The target is N-acetylmuramoyl-L-alanine amidase.

Target sequence: MRNITEIIVHCTATPAGRAVTAAEVDRWHRERGFDGIGYHYLVGLDGTIEAGRPEERVGAHCLGHNARSIGVCYVGGCDRDMRPADTRTDAQRRALLRLLKALLRRYPLASIRSHRDFAAKACPSFDATGEYAGLGK

Starting nanobody, with both chains numbered sequentially as shown: QLQLVESGGGLVQAGGSMRLSCAASGTIRGYEMGWHRQAPGKQRELVAKILVTITDYDDSVKGRFTISRDNTKNTVYLQMNSLKVEDTAVYYCAAERTTGDTWDYWGQGTQVTVSS

Modelled complex:
Amino acid sequence: MRNITEIIVHCTATPAGRAVTAAEVDRWHRERGFDGIGYHYLVGLDGTIEAGRPEERVGAHCLGHNARSIGVCYVGGCDRDMRPADTRTDAQRRALLRLLKALLRRYPLASIRSHRDFAAKACPSFDATGEYAGLGK
Amino acid sequence: QLQLVESGGGLVQAGGSMRLSCAASGTIRGYEMGWHRQAPGKQRELVAKILVTITDYDDSVKGRFTISRDNTKNTVYLQMNSLKVEDTAVYYCAAERTTGDTWDYWGQGTQVTVSS
């Protein structure tokens, strides 16, 4: 079991309402030279949670942080004009919260962070660090 | 509406093993799945639950019981090892939507009896 200290929240950077599956992300990441999907979990528009990369494997989602983190990605993060926007559906908000709570029970010393805490990006198009700061306390 | 049917219960000697199965009438992908049990005169208690690949166990069964799921067969399993007399109970399979906050779907239960 890897020593996990961070749970890092991402978005697919796709337009509001555009459905995306873990298989599609896997294909996109392979096309970019990764060994498959770099996230450990993907949360779809309807709140269904798909497994991505197995938790025991190091992710490919946040440069410099992959070795000690779990990558959690929700589908969306852009408006119809491809500008960064918090596009989370109500279903996604509930499913994300459930998933993050479950991960914190598994990794009680981990903190929840935003991809943009570590990269010059808008991802995940909301302040996950702030929103989930009190979770698990 | 999701329907759940448990199987695999019965009589087993202490120290033995048993595997319970829970067959769902439809896809379980949108659900956290769990096993609960109710011993005579006691409240129903959560034994194990699984969200995608993330498992959680009651302290009394940790290290002895393993929950797993097969989404392609819409089936959930509970492998019970090193069984103790206090594990005697009716075991129920349950499902909770990932977007919900209550265990909305329940099976009829299967009896597990551990003899000394």
């Amino acid at each position: 079991m890897r020593n996990i200290t961070e749970i890092i929240v991402h978005c697919t950077a796709t337009p509001a309402g555009r459905a995306v599956t873990a298989a599609e992300v896997d294909r996109w990441h392979r096309e970019r030279g990764f060994d498959g999907i770099g996230y450990h979990y993907l949360v779809g528009l309807d709140g269904t949670i798909e497994a991505g990369r197995p938790e025991e494997r190091v992710g490919a989602h946040c440069l410099g942080h992959n070795a000690r983190s779990i990558g959690v990605c929700y589908v969306g993060g852009c408006d119809r004009d491809m500008r960064p926007a918090d596009t989370r559906t109500d279903a996604q908000r509930r499913a994300l919260l459930r998933l993050l709570k479950a991960l914190l029970r598994r990794y009680p010393l981990a903190s929840i962070r935003s991809h943009r805490d570590f990269a010059a990006k808008a991802c995940p198009s909301f302040d996950a660090t702030g929103e989930y700061a009190g979770l698990g306390k | 509406q999701l329907q759940l049917v448990e199987s695999g219960g019965g009589l087993v000697q202490a120290g033995g093993s048993m595997r319970l199965s829970c067959a769902a009438s439809g896809t379980i992908r949108g659900y956290e799945m769990g096993w609960h049990r109710q011993a005579p005169g006691k409240q129903r208690e959560l034994v194990a639950k699984i969200l995608v690949t993330i498992t959680d166990y009651d302290d009394s069964v940790k290290g002895r019981f393993t929950i797993s799921r097969d989404n392609t067969k819409n089936t959930v399993y509970l492998q019970m090892n090193s069984l103790k007399v206090e594990d005697t109970a009716v075991y129920y399979c349950a499902a909770e939507r990932t977007t919900g906050d209550t265990w909305d779907y329940w099976g009829q239960g299967t009896q597990v009896t551990v003899s000394s």

Every structure and binding outcome described here was predicted by computation, and none was measured.

## Variant 1: Asp56Glu

Asp56Glu, in the binder's CDR2, was flagged as probably binding more tightly than the starting design. Aspartate already formed a salt bridge with target Arg105. Glutamate kept it and also packed against that arginine, suggesting that its extra methylene gave useful reach. Although binder Leu51 lost contact with target Ile49, this variant became the parent.

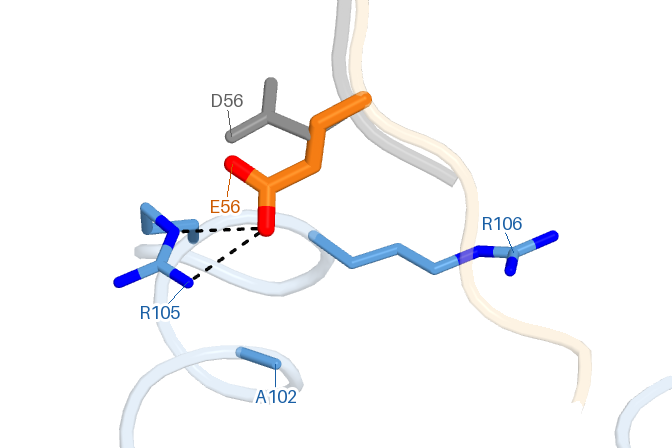
Asp56Glu, with the old side chain in gray, the new one in orange, and target Ala102, Arg105 and Arg106 in blue. Dashes in these pictures mark polar contacts in a single prediction; the discussion ignores those that don't recur across predictions.

## Variant 2: Thr53Val

Thr53Val in the binder left predicted binding about as it was. Threonine's hydrogen bond to target Tyr41 gave way to nonpolar contact with the same residue. The two side chains are similar in size, and the packing may have offset the lost bond. The parent kept Thr53.

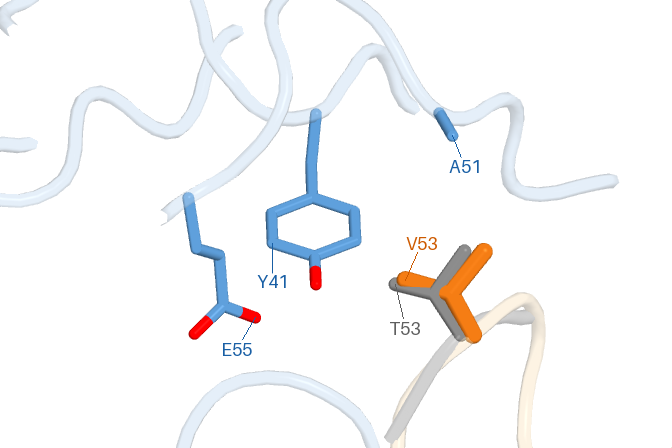
Thr53Val beside target Tyr41, Ala51 and Glu55.

## Variant 3: Thr55Pro

Thr55Pro made modelled binding stronger. Both the parent's threonine and the new proline only grazed target Arg106. Elsewhere, binder Glu32 gained packing against target Arg98, while binder Thr98 lost a backbone hydrogen bond to it. These contacts did not clearly explain the gain, though proline may have stiffened CDR2 in a suitable shape. The mutation was carried forward.

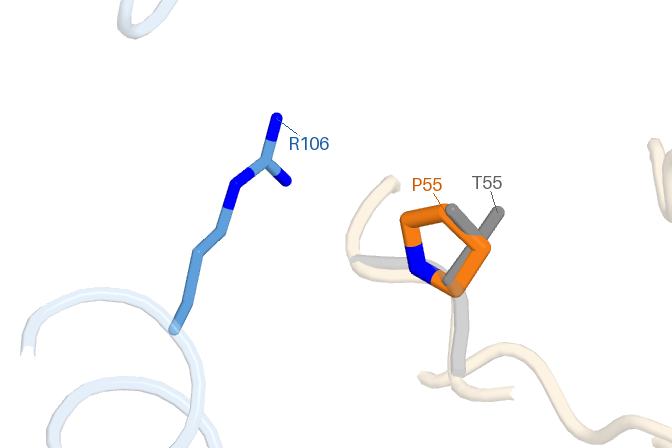
Thr55Pro next to target Arg106.

## Variant 4: Glu32Ser

The Glu32Ser mutant was expected to bind far less avidly than the parent. This CDR1 glutamate had lain against target Arg98 and formed a salt bridge with it, whereas the short, neutral serine made no consistent target contact. Binder Leu51 also lost its packing with target Leu99, and binder Glu96 with target Arg98. Binder Thr98 regained its backbone hydrogen bond to that arginine, which apparently could not replace the charge pair. Glu32 stayed.

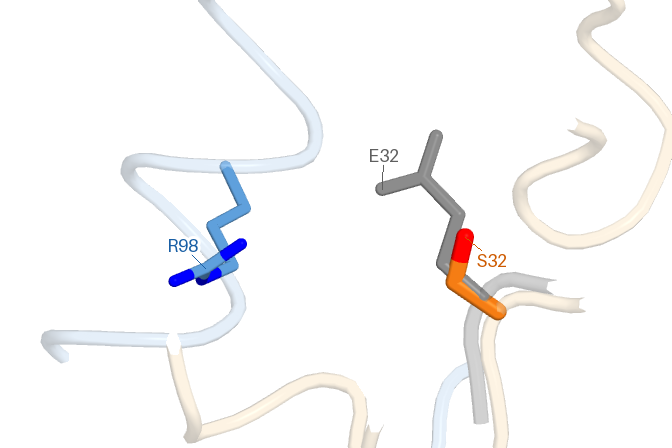
Glu32Ser with target Arg98.

## Variant 5: Thr98Tyr

Introducing Thr98Tyr into CDR3 brought a steep decline in predicted binding. Threonine had hydrogen-bonded to the backbone of target Gly47 while resting against Ile49. Tyrosine contacted target Thr48 and Ile49 but gave up that bond, and binder Arg97 lost its backbone hydrogen bond to target Arg98. A hydroxyl close to the main chain seemed to suit this site better than one at the end of a ring. The mutation was dropped.

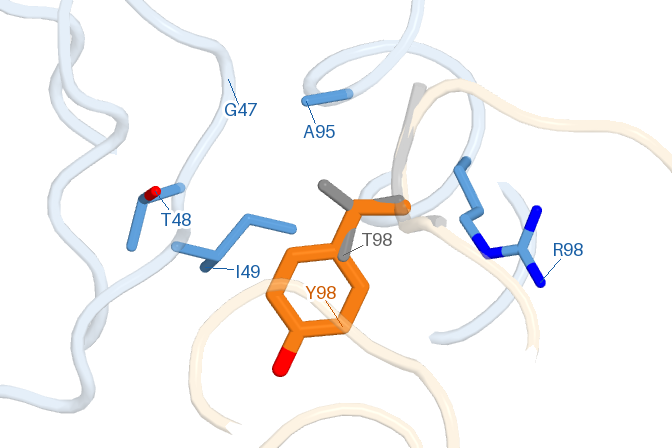
Thr98Tyr among target Gly47, Thr48, Ile49, Ala95 and Arg98.

## Variant 6: Val52Gln

The Val52Gln variant's engagement with the target was predicted to fade sharply. In CDR2, valine had covered a hydrophobic patch formed by target Tyr41, Ile49 and Ala51. Glutamine reached only Ile49, packing against it and hydrogen-bonding to its backbone. Neither that bond nor renewed contact between binder Leu51 and target Ile49 appeared to repay the lost nonpolar coverage. Val52 was retained.

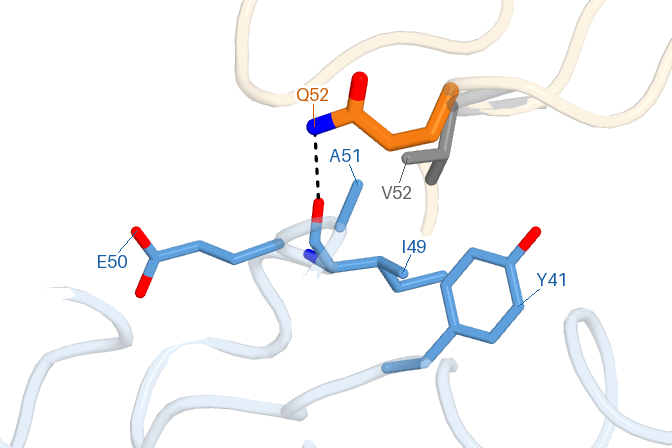
Val52Gln against target Tyr41, Ile49, Glu50 and Ala51.

## Variant 7: Gly30Arg

Gly30Arg, in CDR1, registered as probably looser in binding than the parent. Glycine had only brushed target Thr48, and arginine did little more, skimming Asp46 and Thr48 without forming a salt bridge. The contacts left the decline unexplained, although the loop may have relied on glycine's backbone freedom. The parent was unchanged.

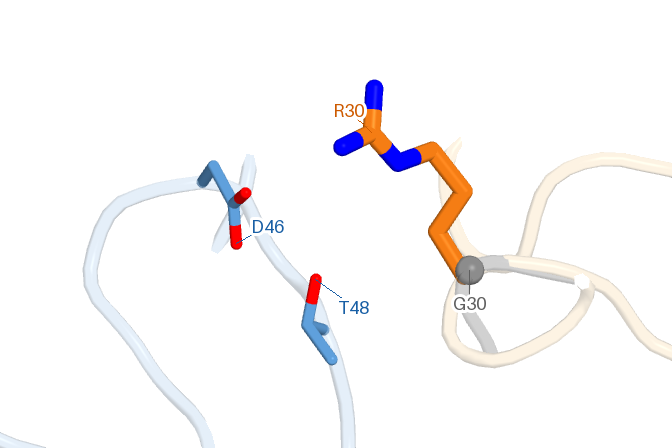
Gly30Arg near target Asp46 and Thr48.

## Variant 8: Thr99Arg

Thr99Arg in the binder greatly weakened computed binding. Threonine had nestled against target Gly47 and Ala91, with a backbone hydrogen bond to Arg94, and arginine kept only the Ala91 contact. Around target Arg98, binder Glu32 lost its packing and binder Thr98 recovered its backbone bond. A long, positive side chain was probably a poor fit so near target Arg94. It was not adopted.

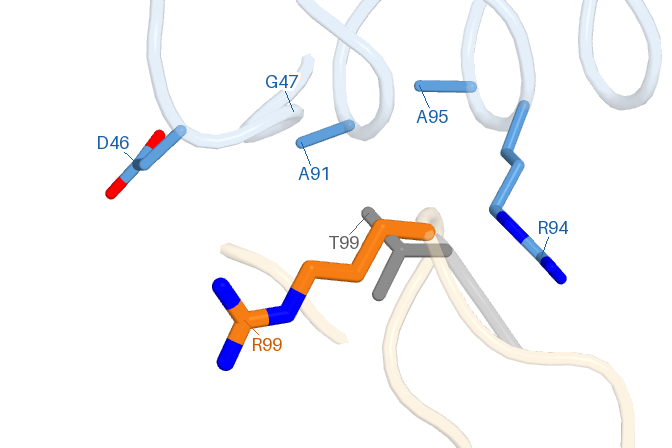
Thr99Arg among target Asp46, Gly47, Ala91, Arg94 and Ala95.

## Variant 9: Glu96Val

Glu96Val made predicted binding stronger. The CDR3 glutamate had both packed against target Arg98 and formed a salt bridge with it, while valine offered only the packing. At the same arginine, binder Thr98 regained its backbone hydrogen bond, binder Arg97 lost its own, and binder Glu32 lost packing but kept its salt bridge. With Glu32 already pairing the charge, another carboxylate may have cost more to strip of water than it returned. This variant became the parent.

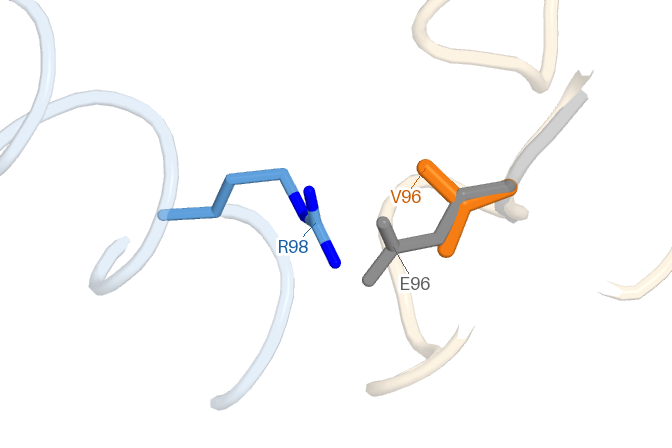
Glu96Val alongside target Arg98.

## Variant 10: Arg29Ile

The Arg29Ile mutant was expected to bind much as the parent did. This CDR1 arginine had made only glancing contact with target Thr48 and Ile49, and isoleucine just reached Thr48. Binder Thr99 traded packing against target Arg94 for a backbone hydrogen bond. Position 29 appeared peripheral, and arginine remained.

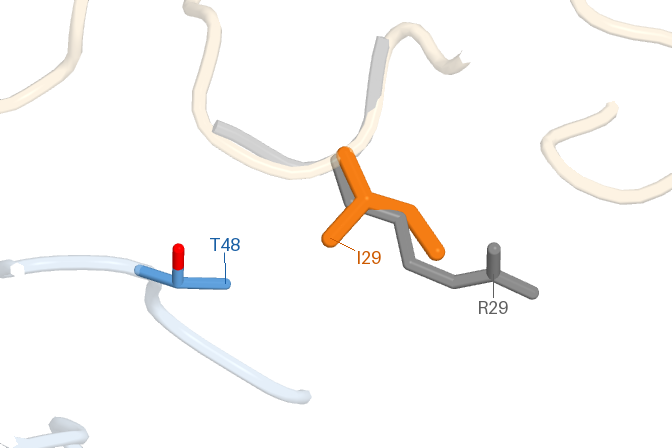
Arg29Ile near target Thr48.

## Variant 11: Val52Tyr

With Val52Tyr came a large decline in predicted binding. The variant could not be placed reliably on the target, so its contacts were unknown. Valine had fitted against target Tyr41, Ile49 and Ala51, and tyrosine may have been too bulky there. Together with the glutamine result, this pointed to a need for a compact, nonpolar side chain. The parent kept valine.

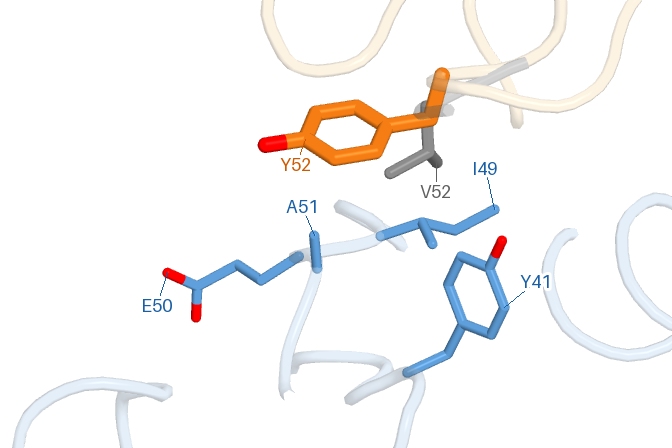
Val52Tyr with target Tyr41, Ile49, Glu50 and Ala51.

## Variant 12: Glu56Arg

The Glu56Arg variant's modelled engagement with the target faded. Arginine still lay against target Arg105, but the salt bridge was replaced by positive charges in close proximity. Because packing persisted, the charge reversal was the likely cause. Glu56 stayed in place.

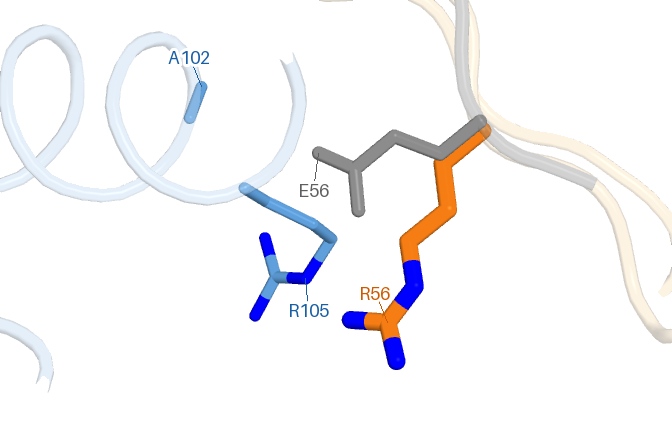
Glu56Arg beside target Ala102 and Arg105.

## Variant 13: Asp101Trp

Asp101Trp, in CDR3, was flagged as probably a weaker binder than the parent. Aspartate had scarcely reached target Arg98, and tryptophan only skirted Arg94 and Arg98, while binder Thr99 gained a backbone hydrogen bond to target Arg94. Direct contacts did not account for the decline, but removing a negative charge near these arginines may have contributed. The mutation was set aside.

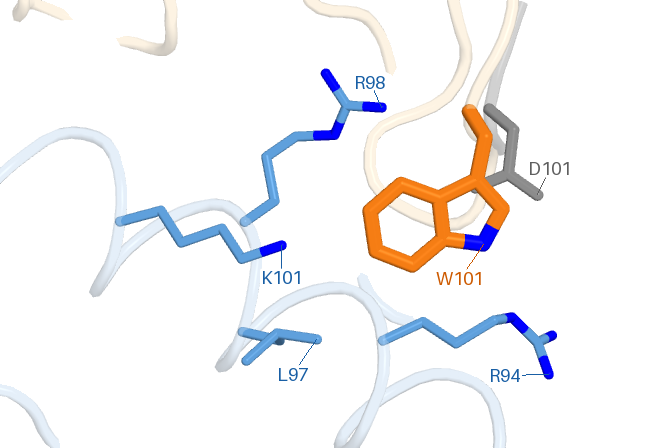
Asp101Trp near target Arg94, Leu97, Arg98 and Lys101.

## Variant 14: Thr98Arg

Thr98Arg in the binder severely weakened predicted binding. The new residue kept the backbone hydrogen bond to the target's own Arg98, but lost threonine's bond to target Gly47 and its contact with Ile49. Binder Leu51, Val96 and Thr99 also stopped packing against target Leu99, Arg98 and Ala91, respectively. As with tyrosine, a large side chain seemed unable to reproduce threonine's close fit, and Thr98 was retained.

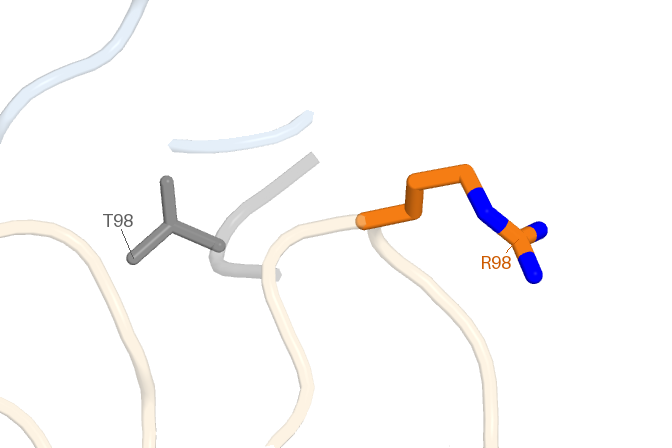
Thr98Arg, with the old binder laid onto the new pose and no target residue close enough to be drawn.

## Variant 15: Arg29Ser

Arg29Ser made no appreciable difference to computed binding. Serine, like arginine, sat at the fringe of target Thr48 and Ile49. Charged, hydrophobic and small polar side chains had all fared alike here, suggesting that the position contributed little. The parent stood.

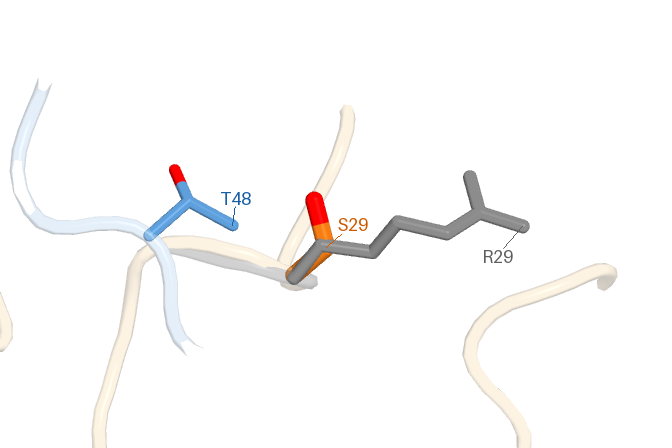
Arg29Ser next to target Thr48.

## Variant 16: Glu56Lys

The Glu56Lys mutant was predicted to bind less avidly than the parent. Lysine preserved the packing against target Arg105 but turned the salt bridge into a meeting of like charges. Binder Leu51 regained contact with target Ile49 without rescuing the result. This echoed the arginine variant and supported a preference for negative charge, so Glu56 was kept.

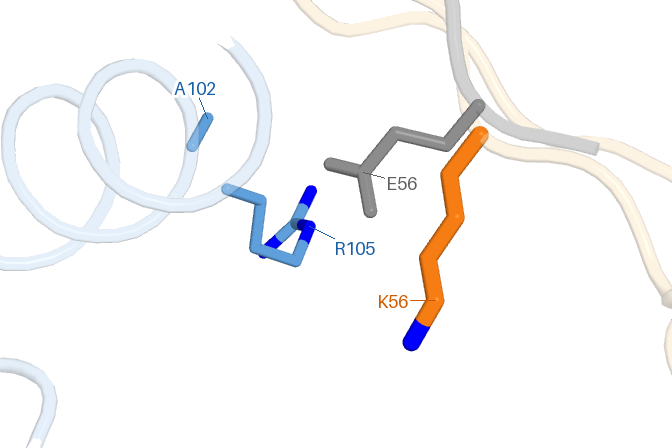
Glu56Lys beside target Ala102 and Arg105.

## Variant 17: Ile54Tyr

Introducing Ile54Tyr into CDR2 produced a large drop in modelled binding. Isoleucine had spanned target Tyr41 on a strand and Ala102 and Leu103 on a helix. Tyrosine kept Ala102 but left Tyr41 and Leu103, instead lying against target Arg106 and hydrogen-bonding to its backbone. Binder Thr99 also gained a backbone bond to target Arg94. The new bonds apparently mattered less than filling the hydrophobic space between strand and helix. Ile54 was retained.

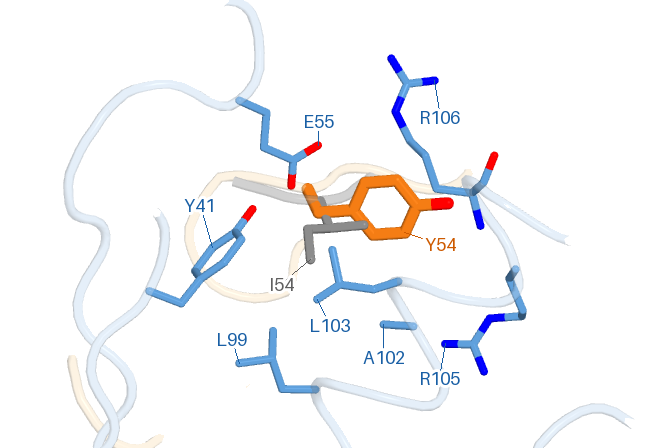
Ile54Tyr among target residues including Tyr41, Ala102, Leu103 and Arg106.

## The final design and the target's preferences

The best design overall was variant 9, which combined Asp56Glu, Thr55Pro and Glu96Val. It ranked far above the starting design in predicted binding, and its interface was modelled with confidence.

Final sequence: QLQLVESGGGLVQAGGSMRLSCAASGTIRGYEMGWHRQAPGKQRELVAKILVTIPEYDDSVKGRFTISRDNTKNTVYLQMNSLKVEDTAVYYCAAVRTTGDTWDYWGQGTQVTVSS

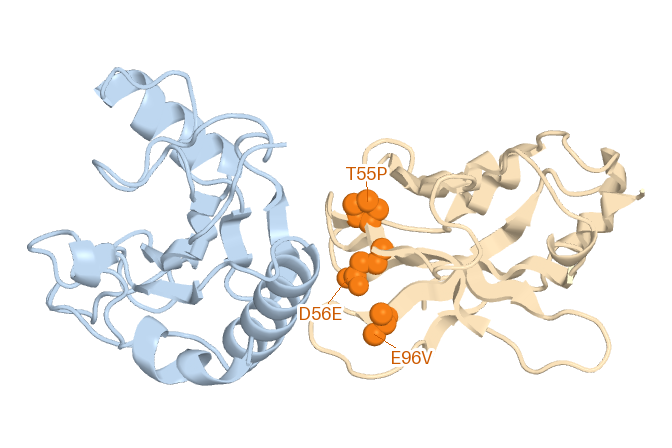
The whole final complex, with the target in pale blue, the binder in pale orange and the side chains that differ from the start as orange spheres.

The predictions favored branched aliphatic side chains on the target's hydrophobic surface: binder Val52 against target Tyr41, Ile49 and Ala51, and binder Ile54 against target Tyr41, Ala102 and Leu103. In CDR3 they favored compact threonines, with Thr98 bonding to the backbone of target Gly47 and Thr99 resting against target Ala91 and Arg94. Every larger replacement tried at these four positions fared far worse, even when it added a hydrogen bond.

The computed results also favored an acidic partner for each of target Arg98 and Arg105, supplied by binder Glu32 and Glu56, with glutamate ahead of aspartate at 56. With Glu32 present, nonpolar valine at binder position 96 did better than another acid. Proline was preferred to threonine at 55, while 53 accepted valine and 29 tolerated both replacements tried.

The predictions argued against bulk at binder positions 52, 54, 98 and 99, positive charge at 56, and loss of the acid at 32. They also disfavored arginine at 30 and tryptophan at 101, although both positions lay at the edge of the interface.